# Shaping a minibinder against Vibrio FlaI

The surface that the binder covered on FlaI, a flagellar rod protein from Vibrio, was built mostly from helices. It presented a long stretch of nonpolar side chains, interspersed with threonines and charged residues.

Target sequence: MITDSNVAAMNEIRDIDHQIKGILQTNDFNAEDIIELVDKRERILQNILNYIKENPSFAESDDWLSLVEQTKQIVTLMQSETMKIGSTLKKYRYGNKSVQQYKKFL

Starting minibinder, 79 residues: KKKKKKKKKGISGLTEEEIERRAKRIIKLIKKESNPEVRFKYLQQLLELVDDLNPVTKGEPLIPTMKLMVQHLIEMKNQ

Here is the predicted structure of the unmutated complex.
Amino acid sequence: MITDSNVAAMNEIRDIDHQIKGILQTNDFNAEDIIELVDKRERILQNILNYIKENPSFAESDDWLSLVEQTKQIVTLMQSETMKIGSTLKKYRYGNKSVQQYKKFL
Amino acid sequence: KKKKKKKKKGISGLTEEEIERRAKRIIKLIKKESNPEVRFKYLQQLLELVDDLNPVTKGEPLIPTMKLMVQHLIEMKNQ
């Protein structure tokens, strides 16, 4: 049985996840904004995990399983963004050195 | 006939206890690895291990996985 505090916690996490996904989809996101959201998310999740220790059947609930899927989706998006940054850094290390040297001689 | 979810084997043939133990070890490796390419390979391995867990049990290890991925993303953005 889900308590009122667990329902509020789940809704707060859904709002946090919506914000994280929105930030990740921008071209020039500030990773520090994601840190604040992830830290808040982790604190709320720790309370839910403590509830699961006392109430293991909650880990089988649709609410928890949906949250697990949301977490996986966000981690996958972060993985994809990290791969894009790695590829871009390789290109810009060669190009940035050339542009910086050119600007230096202007 | 009642199944204990933590003892169900995943696709890799490992028990969930073995997957969780390996995930904890990889987390320690990630935290001490300074080479970003190596750290990202560990993060990819961690995600593959956790994804092989039963949906009921995978949520707990996804939390530190997400945090470690965020920390790595920040380091990549700040380069």

The binder's fourth helix supplied most of the interface, with further contacts from its third helix and loops. All structures and effects described here came from computation, and none was measured in an experiment. Each variant was made from the best design so far, called the current lead, and compared with it. Changes were carried forward only where stated.

## L62H

Binder L62, on the fourth helix, rested against target T71 and K72. Replacing it with histidine was predicted to diminish binding greatly, and no reliable bound arrangement emerged. A polar ring may be a poor substitute for leucine here, although there were no contacts to confirm this.

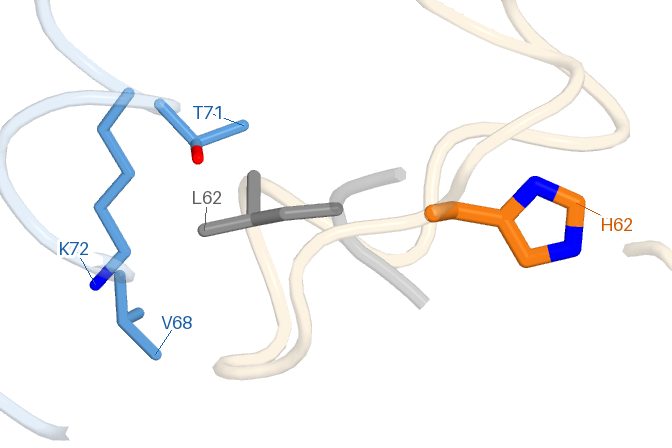
L62H near target V68, T71 and K72, with the old side chain in gray, the new one in orange and target residues in blue. Each close-up shows one of several predicted models, with close polar atoms joined by dashes; the discussion ignores those that don't recur across predictions.

## G59M

Binder G59, early in the fourth helix, only grazed target W64 and V68. With methionine in its place, computed binding went up, and the variant became the current lead.

M59 nestled among target L45, W64, L67, V68 and T71. It probably filled a largely nonpolar hollow that glycine had left empty, outweighing contacts lost by binder V56, L62 and I63.

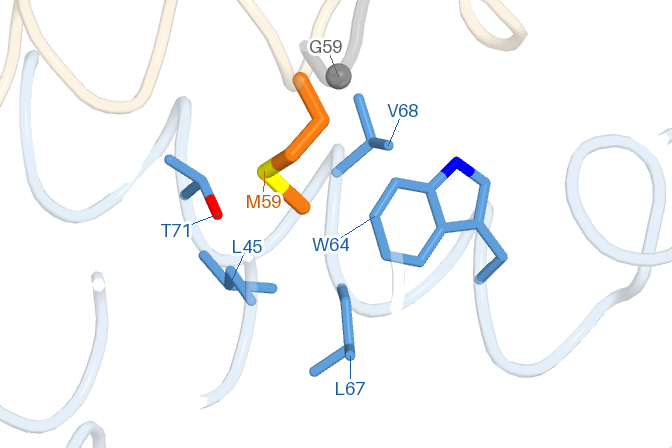
G59M with target L45, W64, L67, V68 and T71.

## L73F and I74M

Farther along that helix, binder L73 became phenylalanine and binder I74 became methionine. The leucine had touched target F29, E81 and T82, and the isoleucine target A31 and I35. Computed binding stayed about level, so neither change was kept.

F73 added target M78 and I85, while M74 retained the old partners. Binder M66 lost target M78, suggesting a trade of contacts with little net benefit.

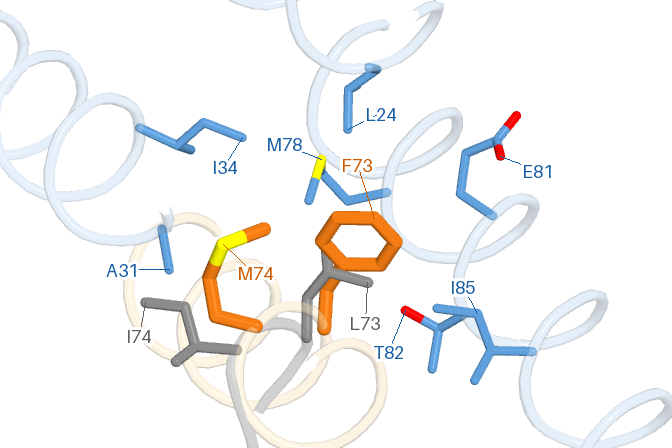
L73F and I74M with target A31, M78, E81, T82 and I85.

## M66I

Binder M66, in the middle of the fourth helix, reached target V38, R41, T71, I74, V75 and M78. Changing it to isoleucine sent computed binding sharply down. Only target V38, V75 and M78 remained in contact with it, probably because the shorter, branched side chain could not span the same pocket.

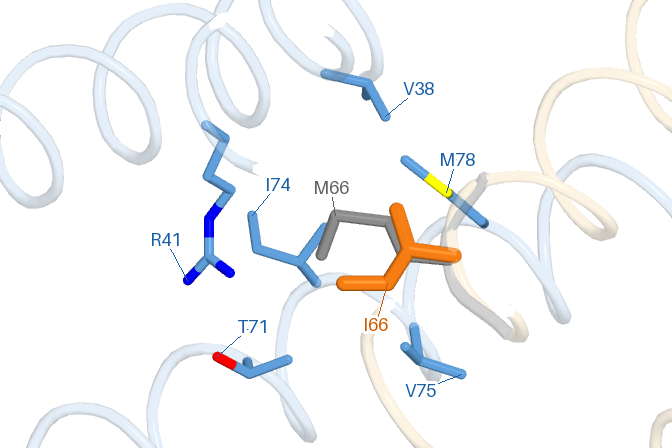
M66I with target V38, R41, T71, I74, V75 and M78.

## L62T

Threonine replaced binder L62, which in the current lead leaned on target T71. The change was predicted to diminish binding severely, and the binder could not be placed with confidence. As with histidine, the loss of a fully nonpolar side chain was a plausible but unconfirmed cause.

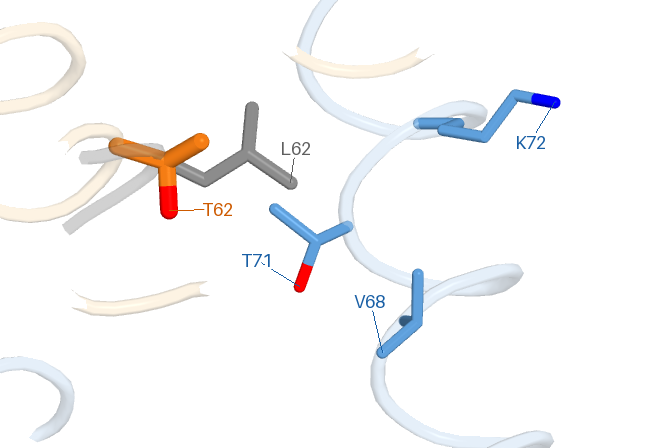
L62T with target V68, T71 and K72.

## L73N

Binder L73, lying against target F29, E81 and T82, was changed to asparagine. Computed binding went down. N73 formed a hydrogen bond to target T82 but let go of F29 and E81. An amide must give up water to enter an interface, and the new bond apparently did not repay that cost and the lost packing.

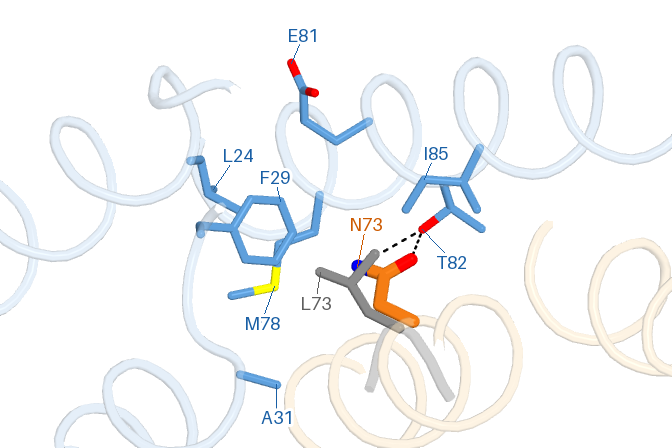
L73N with target F29, E81 and T82.

## M66W and I74K

Tryptophan replaced binder M66 in the pocket around target V38, V75 and M78, while lysine replaced binder I74 beside target A31 and I35. Together they were predicted to diminish binding greatly, leaving no trustworthy model of the complex. The bulky ring may have crowded the pocket, or the charge may have suited its nonpolar neighbors poorly, but the effects could not be separated.

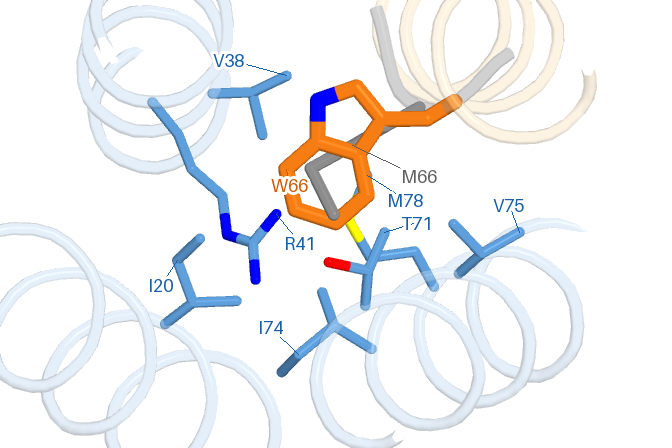
M66W with target V38, R41, T71, V75 and M78.

## L73F

Phenylalanine was next introduced alone at binder L73, whose partners were target F29, E81 and T82. Computed binding hardly moved, and the current lead stayed. The ring reached target L24 and I85 but left T82, and binder M66 lost target V38. Extra bulk again seemed to redistribute the packing without improving it.

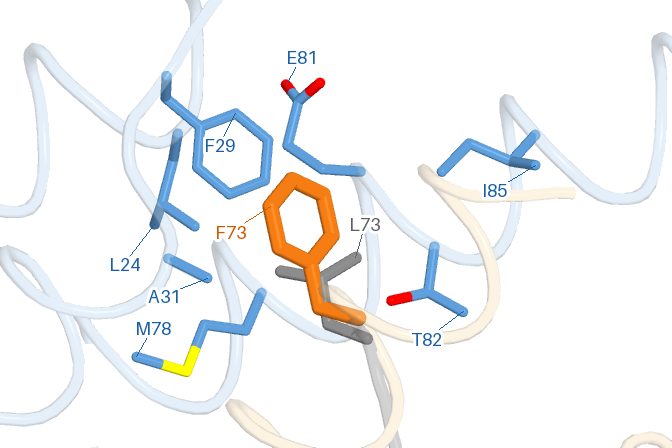
L73F with target L24, F29, E81, T82 and I85.

## H72Y

Binder H72, on the fourth helix, sat against target T82. When it became tyrosine, computed binding went down steeply. Y72 still touched target T82, while binder K67 lost its salt bridge to target D39 and gained packing against E42. The larger ring may have shifted the helix, though the local contacts did not explain so large a drop.

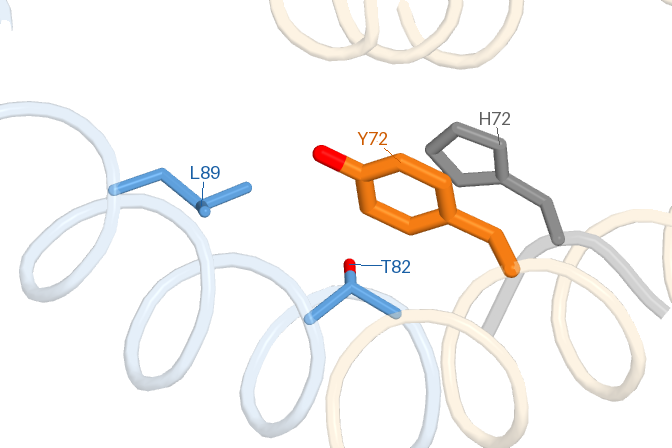
H72Y with target T82 and L89.

## I30V and K67R

Binder I30, on the second helix and without lasting target contact, became valine. Binder K67, on the fourth helix and salt-bridged to target D39 and E42, became arginine. The pair was predicted to boost binding, and both changes entered the current lead.

V30 still had no stable partner on the target, R67 kept the salt bridges, and binder L73 gained target M78. Arginine's broad charged group may suit this acidic patch, or valine may have adjusted the binder's fold, but neither change was tested alone.

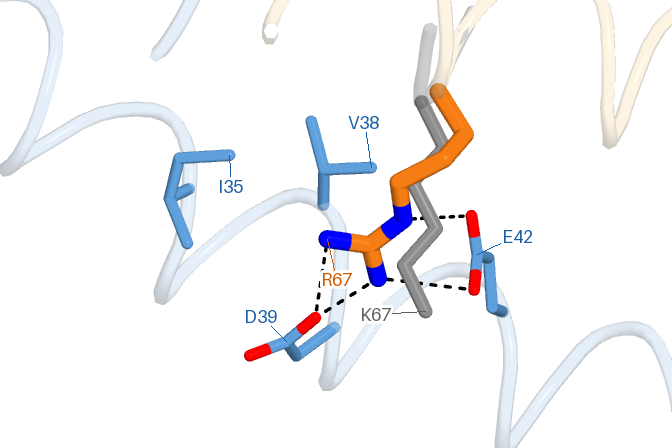
K67R with target I35, V38, D39 and E42.

## D51L and H72N

Binder D51, on the third helix, formed a salt bridge with target K72, and binder H72 touched target T82. They became leucine and asparagine, respectively, and computed binding went far down.

L51 still touched target K72 but could not pair with its charge, and N72 only brushed target T82. Either loss could have mattered, and a new salt bridge from binder E37 to target R93 evidently did not compensate.

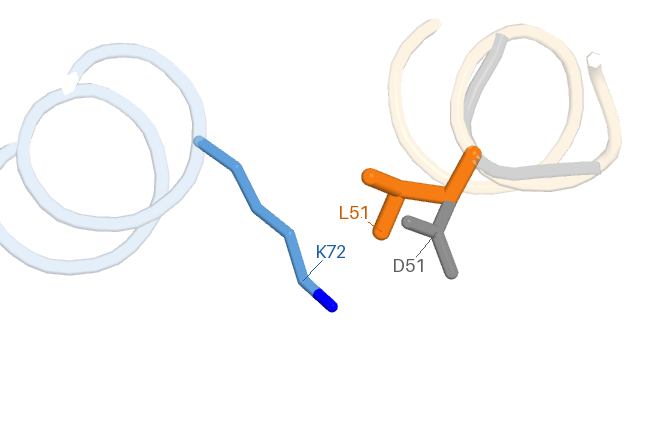
D51L with target K72.

## D51P

Proline alone then replaced binder D51, the charged partner of target K72. This was predicted to diminish binding strongly. P51 made no persistent contact with the target. Both replacements at this position removed the salt bridge, which suggested that it mattered, although proline may also have distorted the helix.

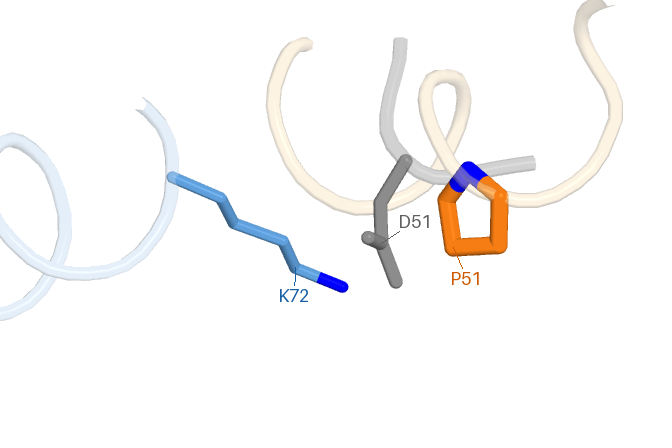
D51P with target K72.

## I63R

Binder I63, on the fourth helix, lay against target E42 and L45. Arginine at this position brought computed binding down.

R63 kept those neighbors, reached target L49, hydrogen-bonded to Q46 and formed a salt bridge with E42. However, binder R67 lost its own bridge to target E42, and binder E60 lost target L49. The new arginine seemed partly to compete for partners that were already engaged.

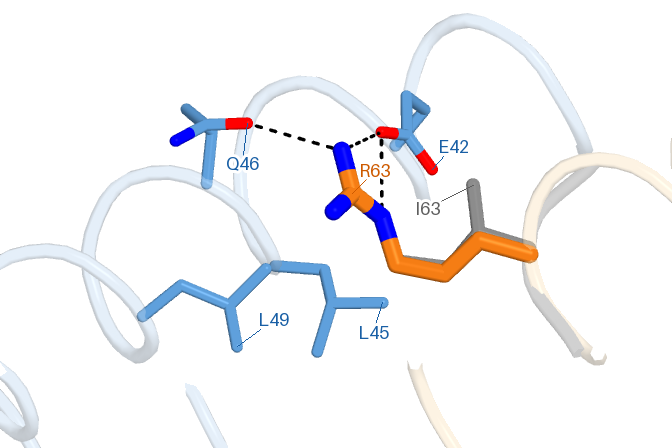
I63R with target E42, L45, Q46 and L49.

## L62Y

Binder L62, now contacting target T71 and K72, became tyrosine. The change was predicted to diminish binding. Y62 held those partners and added target V68, so the contacts alone did not explain the result. Taken with histidine and threonine, it suggested a preference for leucine's shape and lack of polar groups.

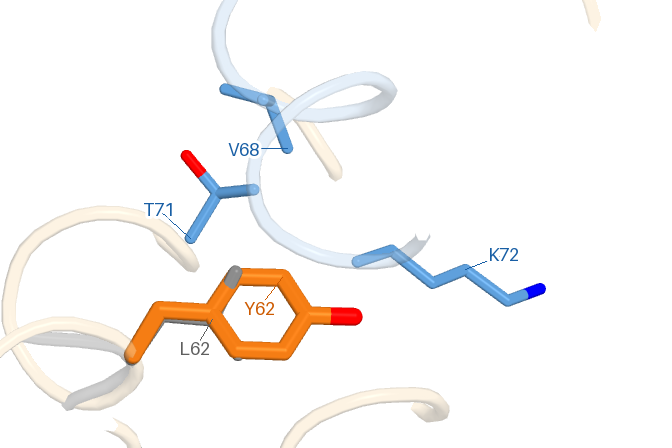
L62Y with target V68, T71 and K72.

## M59F

Binder M59 occupied the hollow formed by target L45, W64, L67, V68 and T71. On its replacement by phenylalanine, computed binding went down markedly. F59 touched the very same residues, so lost partners were not the explanation. A rigid ring may have fitted poorly where flexible methionine could adapt.

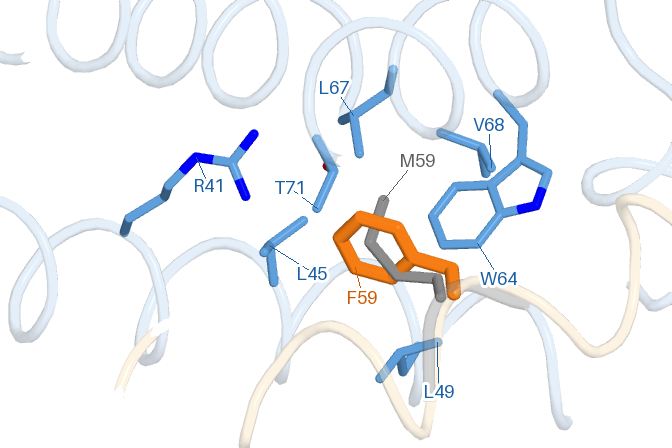
M59F with target L45, W64, L67, V68 and T71.

## M59I

Isoleucine was also tried in place of binder M59, in the same hollow beside target W64 and L67. It was predicted to diminish binding. I59 fell short of target L67, and binder E60 lost target L49. Along with glycine and phenylalanine, this pointed to a site needing both reach and flexibility.

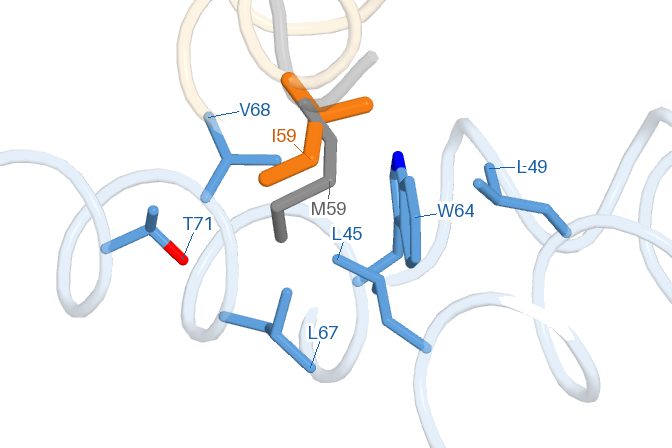
M59I with target L45, L49, W64 and L67.

## V70L

Binder V70, on the fourth helix, touched target I34, I35 and M78. Lengthening it to leucine was predicted to boost binding, and this variant became the current lead. L70 kept those partners and also reached target V38. It probably filled the nonpolar patch more completely, and leucine also generally favors a helix more than valine does.

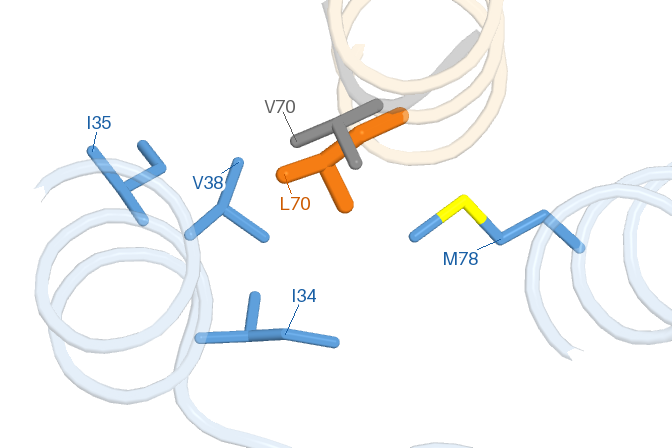
V70L with target I34, I35, V38 and M78.

## E37P

Binder E37, on the third helix, had no lasting contact with the target. With proline there, computed binding was essentially unchanged, and the change was not kept. P37 likewise found no stable partner. Its place at the margin of the interface may explain why proline was tolerated here but not at binder position 51.

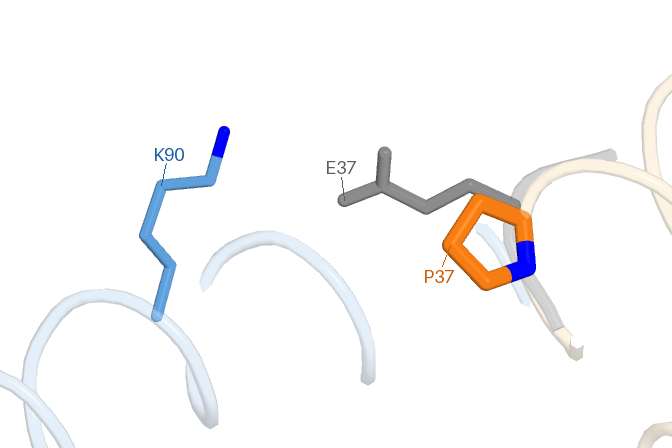
E37P with target K90.

## M66Q and L73I

Glutamine replaced binder M66 among target V38, R41, T71, I74, V75 and M78, and isoleucine replaced binder L73 beside target F29, M78, E81 and T82. Computed binding went down by a wide margin.

Q66 made a hydrogen bond to target R41 but lost methionine's packing, while I73 gave up only target E81. Binder K58 also came close to the like charge of target K72. Lost packing at position 66 was the likelier cause, in line with M66I, though this variant did not isolate it.

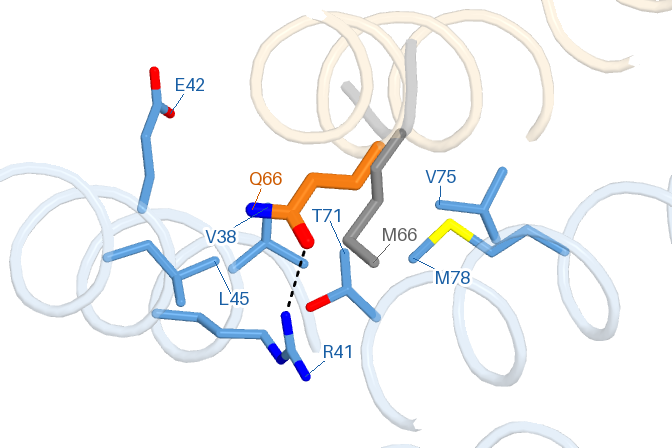
M66Q with target V38, R41, T71, V75 and M78.

## The final design: I30V, G59M, K67R and V70L

The best design was the lead established by V70L, which also carried I30V, G59M and K67R. Together these changes were predicted to boost binding greatly over the start, and the interface was modelled with confidence.

Final sequence: KKKKKKKKKGISGLTEEEIERRAKRIIKLVKKESNPEVRFKYLQQLLELVDDLNPVTKMEPLIPTMRLMLQHLIEMKNQ

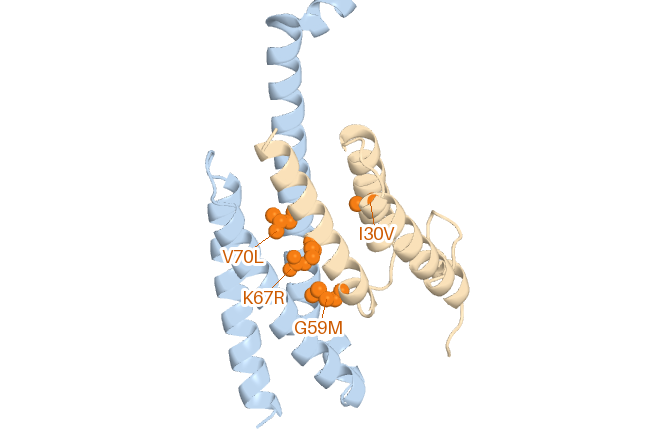
The whole final complex, with the target in pale blue, the binder in pale orange and the side chains that differ from the start as orange spheres.

## What FlaI wanted from a binder

The predictions favored a helix with a nonpolar face matched to the target in length and shape. Methionine did best at binder position 59, beside target W64 and L67, and at position 66, between target V38 and V75. Leucine was preferred at binder positions 62 and 70, and isoleucine over arginine at 63. Binder position 73 accepted leucine or phenylalanine about equally.

Around that face, the predictions favored complementary charges: binder D51 against target K72, and a positive residue at binder position 67 against target D39 and E42. Arginine there was favored only as tested, together with V30. Histidine remained the best choice tried at binder position 72, next to target T82.

The predictions argued against polar groups on the nonpolar face, rings or short branched side chains in the methionine pockets, and removing or competing with existing salt bridges. Added contacts were not enough in themselves, since the modelled fit also seemed to depend on a side chain's shape and on what its neighbors gave up.